# Nanobody mutations against LAMTOR5

The target is late endosomal/lysosomal adaptor and MAPK and MTOR activator 5 (LAMTOR5) from Hemiptera.

Target sequence: MENSLEAAAQHILTHGDVTGCLFADKHGLCLCAAGDAKPESSGLISAIAHHVGRLEPKSNPPTILLENDTQKCIIKQDTKITTAIFRKKNSNES

Starting nanobody, numbered sequentially rather than by an antibody scheme: EVQLVESGGGLVQAGGSLRLSCVASGIISGLDNAAWYRQPPGNERDWVATIIGDWTTYADSVKGRFTVSRDNAKNTLYLQMNSLEPEDTATYYCWDMDRGIWGQGTLVTVSS

Predicted complex (target, then binder):
């Protein structure tokens, strides 16, 4: 599991604007963190996804976009894993 | 600096009860999202229970016997363990999900 996740994380990092990638298990423990993603963030990212899912608990889990003036973080959670992808914003977007 | 300290472990007879505490020092934001894990002797750390806000979930092996709770005024996470079995023998760790930190553990030994 972790070896294929590490390969996926390295592939995701080949996209030019991606600065980090993190996968967590269903309990929030870090399975893989690559680039600028910090493994110690896995629990908080998973808790954020859990709280957001409670907004509409009978619907499919939403995709979460967190954005400030320099970067974006995209979080998606399914029944087995939580994924977070960190991207920088291009200068022509700011 | 934030540190987690577990306490309440000890030796108990099968069928008995213990309450574990995990106190977060050095910060006042509380333990809103946290978990208990345990490591049986010679084995890997296993998940026991999670609390996220007011939502709780438990490993199948402890459902109905263990209850996780918290007191945010005291920055303390609790694990109430009832109907203990020898298989519950382990070092119990709390995990602060928000900060990604673990305590040093408290040993629980359940004798038959």
């Amino acid at each position: 599991m972790e070896n294929s996740l590490e390969a996926a994380a390295q592939h995701i990092l080949t996209h030019g604007d991606v600065t980090g990638c993190l996968f967590a298990d269903k309990h929030g423990l870090c399975l893989c963190a690559a680039g600028d993603a910090k493994p110690e963030s896995s629990g908080l990212i998973s808790a954020i996804a859990h709280h957001v899912g409670r907004l509409e608990p009978k619907s499919n889990p939403p995709t979460i976009l967190l954005e400030n003036d320099t970067q974006k973080c995209i979080i998606k959670q399914d029944t087995k894993i939580t994924t977070a992808i960190f991207r920088k914003k291009n200068s022509n977007e700011s | 600096e934030v540190q987690l300290v577990e306490s309440g472990g000890g030796l108990v007879q099968a069928g008995g009860s213990l309450r574990l505490s995990c106190v977060a020092s050095g910060i006042i934001s509380g333990l809103d999202n946290a978990a208990w894990y345990r490591q049986p002797p010679g084995n890997e750390r296993d998940w026991v229970a999670t609390i996220i806000g007011d939502w709780t979930t438990y490993a199948d092996s402890v459902k109905g016997r263990f209850t996780v709770s918290r007191d945010n005024a005291k920055n303390t996470l609790y694990l109430q363990m009832n109907s203990l079995e020898p298989e519950d023998t382990a070092t119990y760790y709390c995990w602060d999900m928000d900060r990604g930190i673990w305590g040093q553990g408290t040993l629980v030994t359940v004798s038959s």

All structures and binding outcomes here are computed predictions, not measurements.

Trial 1. The mutation p.Trp55Ile replaces a CDR2 tryptophan that lies against His50, on a target helix. The modelled interaction gets much weaker, and the starting design remains the reference. The variant has no reliable predicted pose, so its contacts cannot be read. Isoleucine keeps the hydrophobic character but loses the flat ring, and may be a poor partner for the histidine.

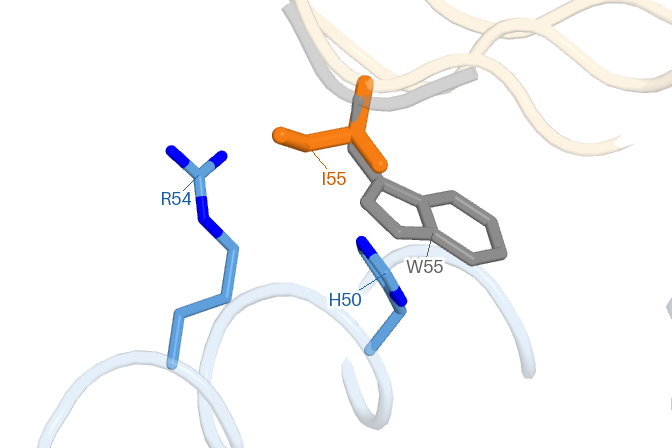
Close-up of p.Trp55Ile with target His50 and Arg54, showing the old side chain in gray, the new one in orange and target residues in blue. In every panel, a dashed line is a polar contact in that particular model; a bond that most other predictions lack is treated as absent in the text.

Trial 2. Binder Tyr58, in CDR2, makes no consistent contact with the target, and p.Tyr58Lys exchanges its ring for a flexible, positive side chain. The modelled interaction is essentially unchanged, so the reference keeps tyrosine. Lysine finds no partner either, which probably explains why so different a residue is tolerated.

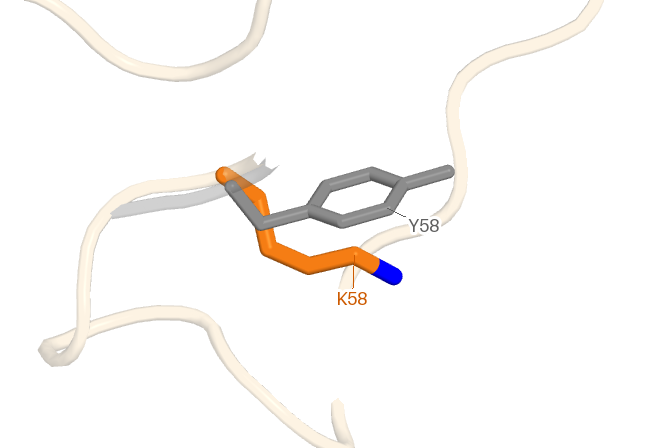
Close-up of p.Tyr58Lys, with no target residue near enough to draw.

Trial 3. With p.Asp54Asn, a CDR2 aspartate that forms a salt bridge to target Arg54 becomes its neutral amide. The strength of the modelled interaction stays about the same, and aspartate is retained. Asn54 has no lasting contact with the target. The lost bridge apparently contributes little, perhaps because water competes well for both charges.

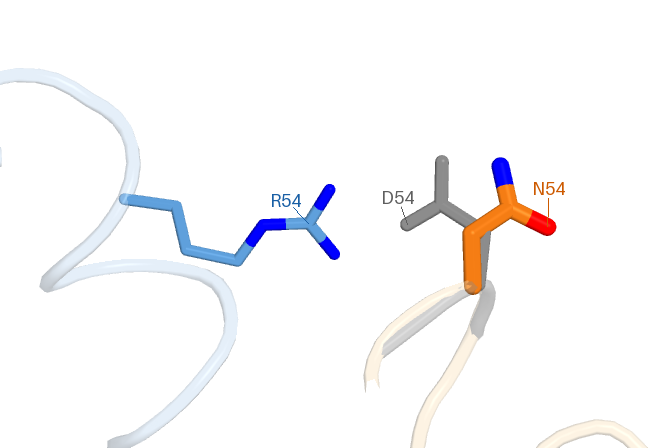
Close-up of p.Asp54Asn with target Arg54.

Trial 4. Trp95 in CDR3 rests on target loop residues Gly28 and Leu29 and on Gly43 in a helix; p.Trp95Ile puts a smaller aliphatic group there. The result is a far weaker modelled interaction, and the mutation is dropped. No dependable pose emerges. Glycines leave their backbone exposed, and a broad indole ring can probably cover that surface in a way isoleucine cannot.

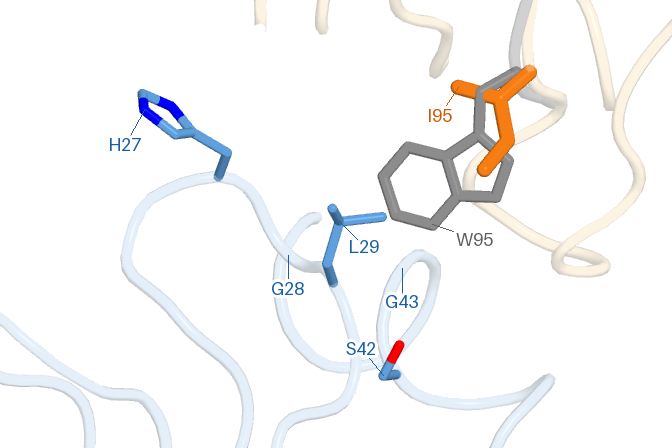
Close-up of p.Trp95Ile, laid onto the reference pose, with target His27, Gly28, Leu29, Ser42 and Gly43.

Trial 5. The mutation p.Ile52Phe introduces an aromatic ring into CDR2, where isoleucine touches target His50 and His51. The modelled interaction gets stronger, and this variant becomes the reference. Phe52 keeps the contact with His50 and meets Ala47 instead of His51. Ala47 and His50 lie about a helical turn apart, and a flat ring likely fits well over the small alanine and alongside the histidine.

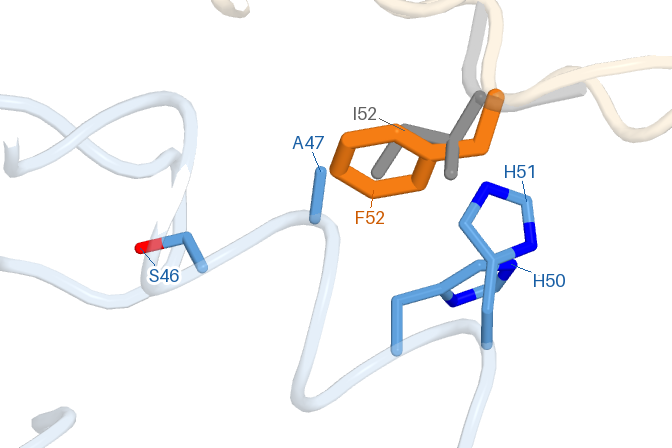
Close-up of p.Ile52Phe with target Ser46, Ala47, His50 and His51.

Trial 6. In p.Trp95Leu, leucine takes the place of the CDR3 tryptophan that spans target Gly28, Leu29 and Gly43. This makes the modelled interaction much weaker, so Trp95 stays. Leu95 reaches only Gly28. Elsewhere, binder Tyr37 gains hydrogen bonds to target Asp25 and the backbone of His27, and binder Trp55 meets target Arg54, but these do not make up the loss. Together with the isoleucine result, this suggests that the site needs the breadth of the ring as well as hydrophobicity.

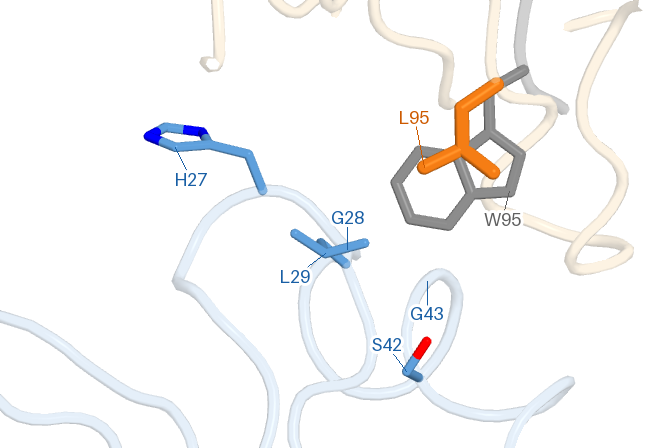
Close-up of p.Trp95Leu with target His27, Gly28, Leu29, Ser42 and Gly43.

Trial 7. Met97 in CDR3 lies against target Gly43, and its backbone forms a hydrogen bond with the backbone of target Leu44. The mutation p.Met97Ser makes the side chain short and polar. The modelled interaction weakens sharply, and the reference is unchanged. The variant cannot be placed on the target with confidence. Serine has the same backbone groups, so the likely loss is the methionine side chain's nonpolar packing.

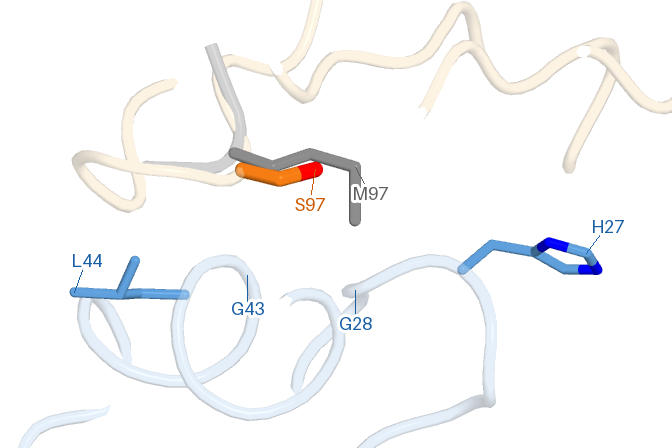
Close-up of p.Met97Ser with target His27, Gly28, Gly43 and Leu44.

Trial 8. The mutation p.Trp55Ser puts a small hydroxyl side chain in place of the CDR2 tryptophan that contacts target His50. A stronger modelled interaction results, and the new reference carries both Phe52 and Ser55. Serine only grazes His50, so added contact does not explain the gain. A small polar residue may suit this loop better, or leave more room for Phe52. Isoleucine was tested here while position 52 was still isoleucine, so those two results are not directly comparable.

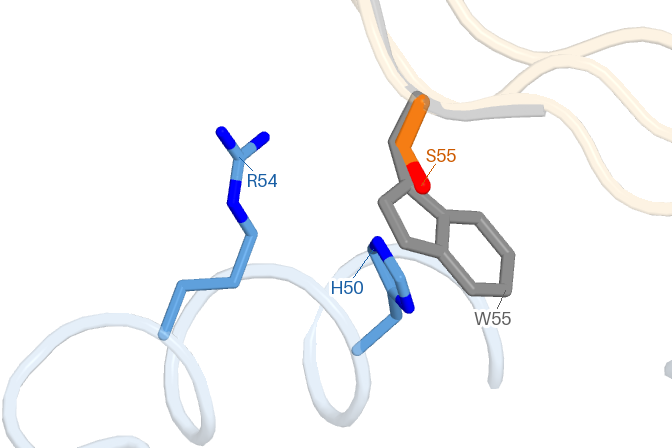
Close-up of p.Trp55Ser with target His50 and Arg54.

Trial 9. Gly100 in CDR3 just brushes target Glu40, and p.Gly100Leu gives it a bulky hydrophobic side chain. The modelled interaction becomes far weaker, and glycine is kept. The prediction yields no trustworthy pose. There may be no room for a side chain so near the target, or the loop may need a backbone conformation that glycine adopts most easily.

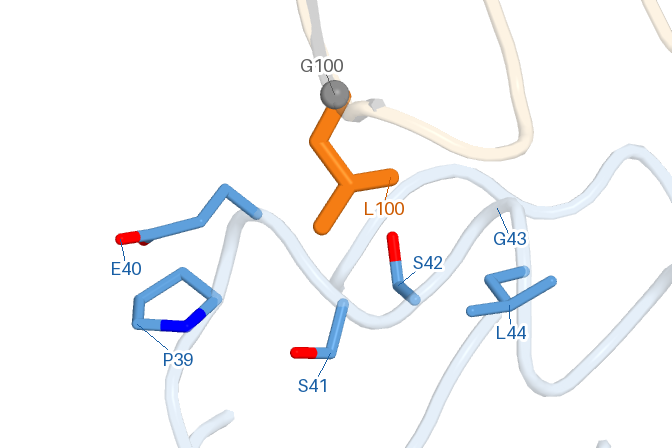
Close-up of p.Gly100Leu, laid onto the reference pose, with target Pro39, Glu40, Ser41, Ser42, Gly43 and Leu44.

Trial 10. The mutation p.Asp98His changes a CDR3 aspartate that sits against target Leu44. The modelled interaction gets weaker, and the reference holds on to Asp98. Histidine still touches Leu44, so the contacts offer no clear explanation. Aspartate's smaller size or its charge may help the loop keep its shape.

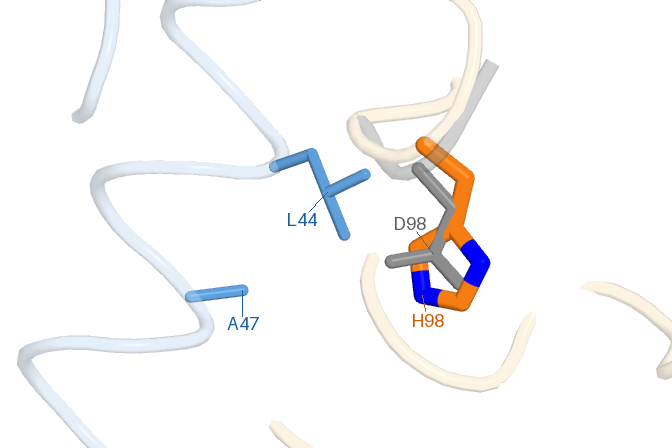
Close-up of p.Asp98His with target Leu44 and Ala47.

Trial 11. Binder Phe52 covers target Ala47 and His50, and p.Phe52Tyr adds a hydroxyl to its ring. There is little change in the modelled interaction, and phenylalanine stays. Tyr52 meets the same residues without gaining a hydrogen bond to the target, which suggests that the ring does the work.

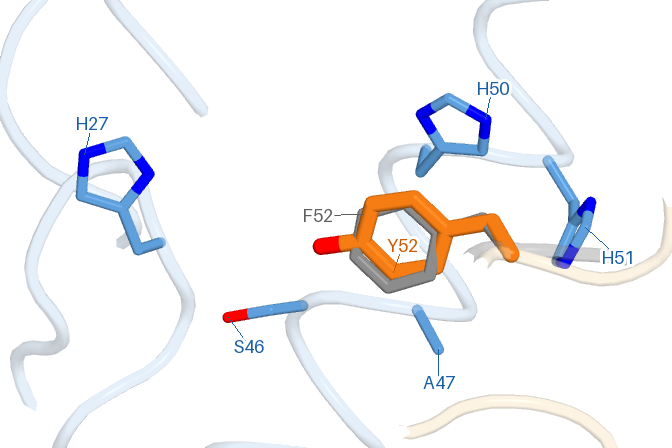
Close-up of p.Phe52Tyr with target His27, Ser46, Ala47, His50 and His51.

Trial 12. With p.Met97Leu, a branched hydrophobic residue replaces the methionine that touches target Gly43 and bonds through its backbone to Leu44. The modelled interaction is weaker, and the mutation is not carried forward. Leu97 preserves both the packing and the hydrogen bond, so the difference is not evident from the contacts. Its nonpolar character probably explains why it loses less than serine, while the longer, unbranched methionine may follow the surface more closely.

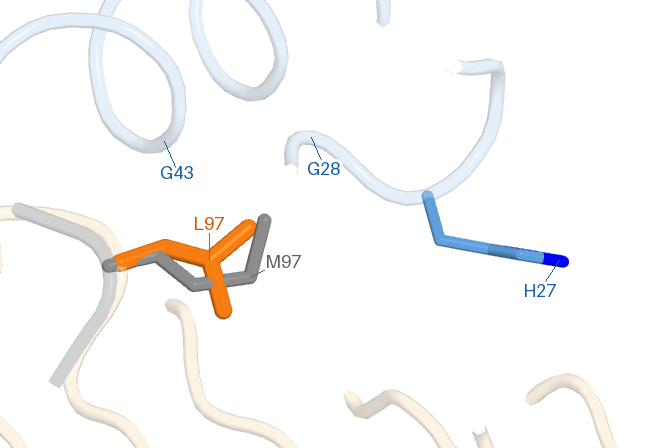
Close-up of p.Met97Leu with target His27, Gly28 and Gly43.

Trial 13. The mutation p.Met97Asn places an amide at the same CDR3 position, where methionine meets target Gly43 and the Leu44 backbone. Here the modelled interaction gets much weaker, and Met97 remains. The pose is too uncertain to describe. Asparagine is close to leucine in shape, so its greater loss points to polarity as a likely problem.

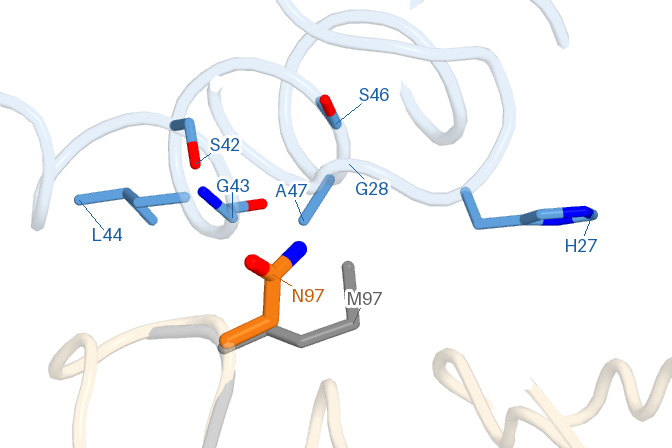
Close-up of p.Met97Asn, laid onto the reference pose, with target His27, Gly28, Ser42, Gly43, Leu44, Ser46 and Ala47.

Trial 14. In p.Gly100Glu, the CDR3 glycine in slight contact with target Glu40 acquires an acidic side chain. The modelled interaction is far weaker than that of the reference, which keeps Gly100. No convincing pose is found. Repulsion from Glu40 could contribute, but uncharged leucine also causes a large loss, so crowding or backbone strain is the simpler explanation for both.

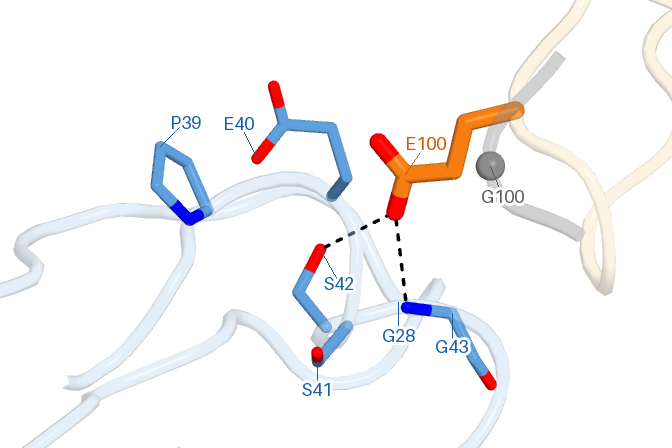
Close-up of p.Gly100Glu with target Gly28, Pro39, Glu40, Ser41, Ser42 and Gly43.

Trial 15. Binder Ser55 makes only glancing contact with target His50, and p.Ser55Thr adds a methyl group to it. The modelled interaction holds about level, leaving serine in the reference. Thr55 sits more fully against His50, with no clear benefit. Threonine is branched near the backbone like isoleucine, so branching alone is unlikely to explain trial 1; small size and a hydroxyl may matter more.

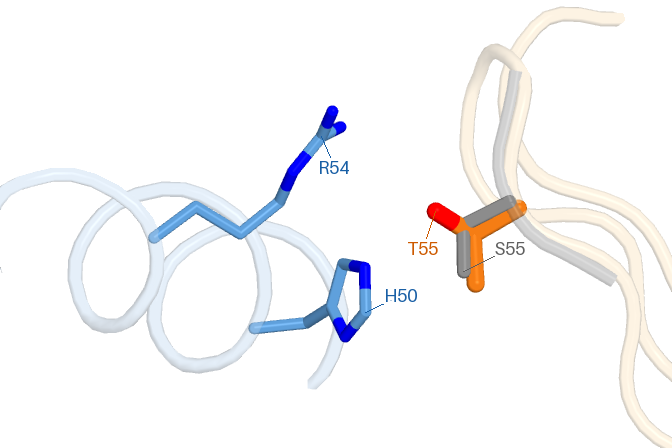
Close-up of p.Ser55Thr with target His50 and Arg54.

Trial 16. The mutation p.Asp54Asn is now made alongside Phe52 and Ser55, in a reference where binder Asp54 still pairs with target Arg54. The modelled interaction gets neither clearly stronger nor clearly weaker, and Asp54 is kept. As before, asparagine forms no stable contact. The salt bridge thus appears dispensable in both versions of CDR2.

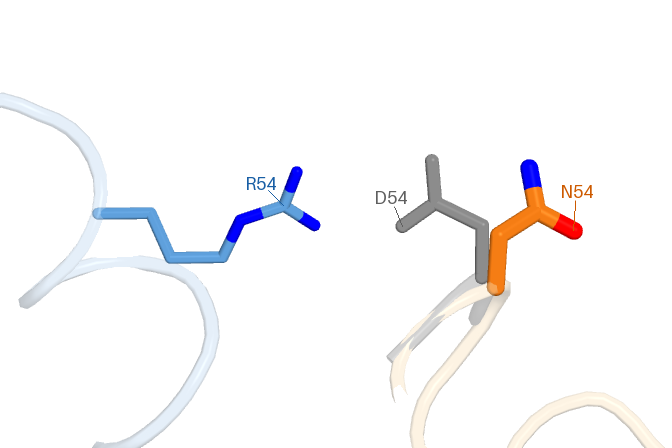
Close-up of p.Asp54Asn with target Arg54.

Trial 17. The mutation p.Met97Phe brings an aromatic ring to the CDR3 position that contacts target Gly43 and the Leu44 backbone. It weakens the modelled interaction greatly and is set aside. The variant lacks a well-defined pose. Hydrophobicity alone seems insufficient: a wide, rigid ring may not fit where the backbones of binder and target come close enough to hydrogen-bond.

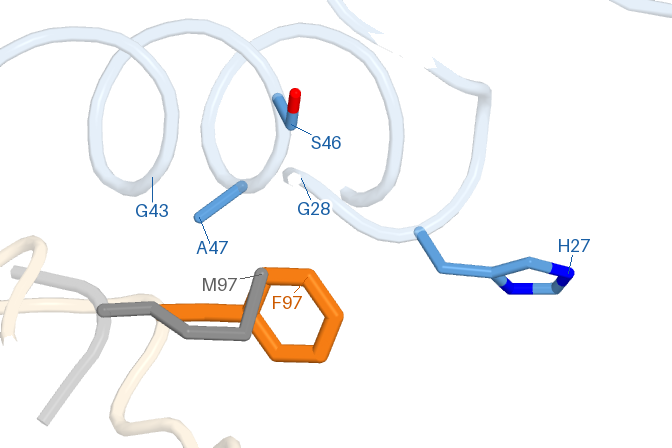
Close-up of p.Met97Phe with target His27, Gly28, Gly43, Ser46 and Ala47.

Trial 18. With p.Phe52Trp, the CDR2 ring that lies on target Ala47 and His50 is enlarged to an indole. The modelled interaction is much the same, so Phe52 stays. Tryptophan contacts the same target residues. This patch appears to accept aromatic rings of different sizes without rewarding extra area.

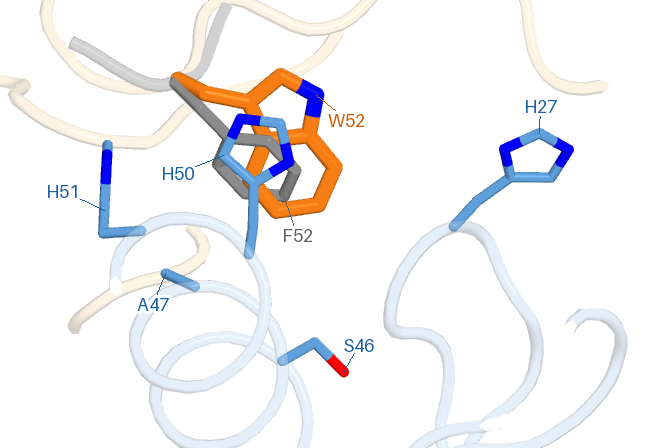
Close-up of p.Phe52Trp with target His27, Ser46, Ala47, His50 and His51.

Trial 19. Binder Met97, with its Gly43 packing and backbone bond to target Leu44, becomes acidic in p.Met97Glu. A much weaker modelled interaction follows, and the reference stands. The prediction settles on no reliable pose. Glutamate is similar to methionine in length, but burying its charge against the target is probably costly, in line with the serine and asparagine results.

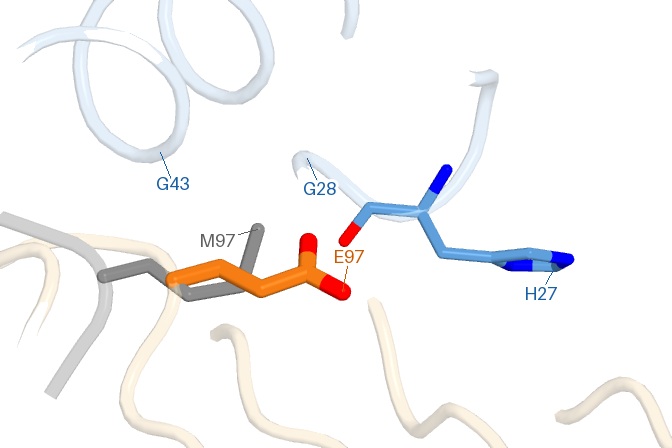
Close-up of p.Met97Glu with target His27, Gly28 and Gly43.

The best design overall is the reference from trial 8, which carries p.Ile52Phe and p.Trp55Ser. Its modelled interaction is much stronger than that of the starting nanobody, and its interface is predicted with confidence.

Final sequence: EVQLVESGGGLVQAGGSLRLSCVASGIISGLDNAAWYRQPPGNERDWVATIFGDSTTYADSVKGRFTVSRDNAKNTLYLQMNSLEPEDTATYYCWDMDRGIWGQGTLVTVSS

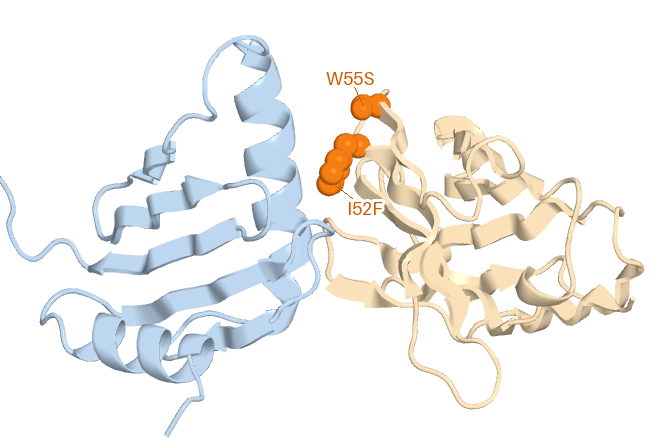
The whole final complex, with the target in pale blue, the binder in pale orange and the side chains that differ from the start as orange spheres.

Against this target, the predictions favor a closely fitted CDR3 over Gly28, Leu29, Gly43 and Leu44. Binder position 95 needs the broad ring of tryptophan, for which isoleucine and leucine are poor substitutes. Position 97 does best with slender, nonpolar methionine: leucine costs some predicted strength, and the polar, charged and aromatic replacements tried cost far more. Glycine is favored at 100, where bulky or acidic side chains are best avoided, and aspartate is preferred to histidine at 98.

Along the target helix bearing Ala47 and His50, the predictions favor an aromatic residue at binder position 52, with phenylalanine, tyrosine and tryptophan about equal. Beside it, position 55 does best with serine or threonine. The salt bridge from binder Asp54 to target Arg54 appears optional, and position 58, which makes no consistent contact, tolerates lysine.

The rest of the predicted interface comes from CDR1 and the framework. Binder Asn33 touches target Ala47 and hydrogen-bonds to His51, binder Tyr37 and Trp102 lie against target Leu29, and binder Trp47 meets target His27. These positions are not mutated in any trial, so their preferences remain untested.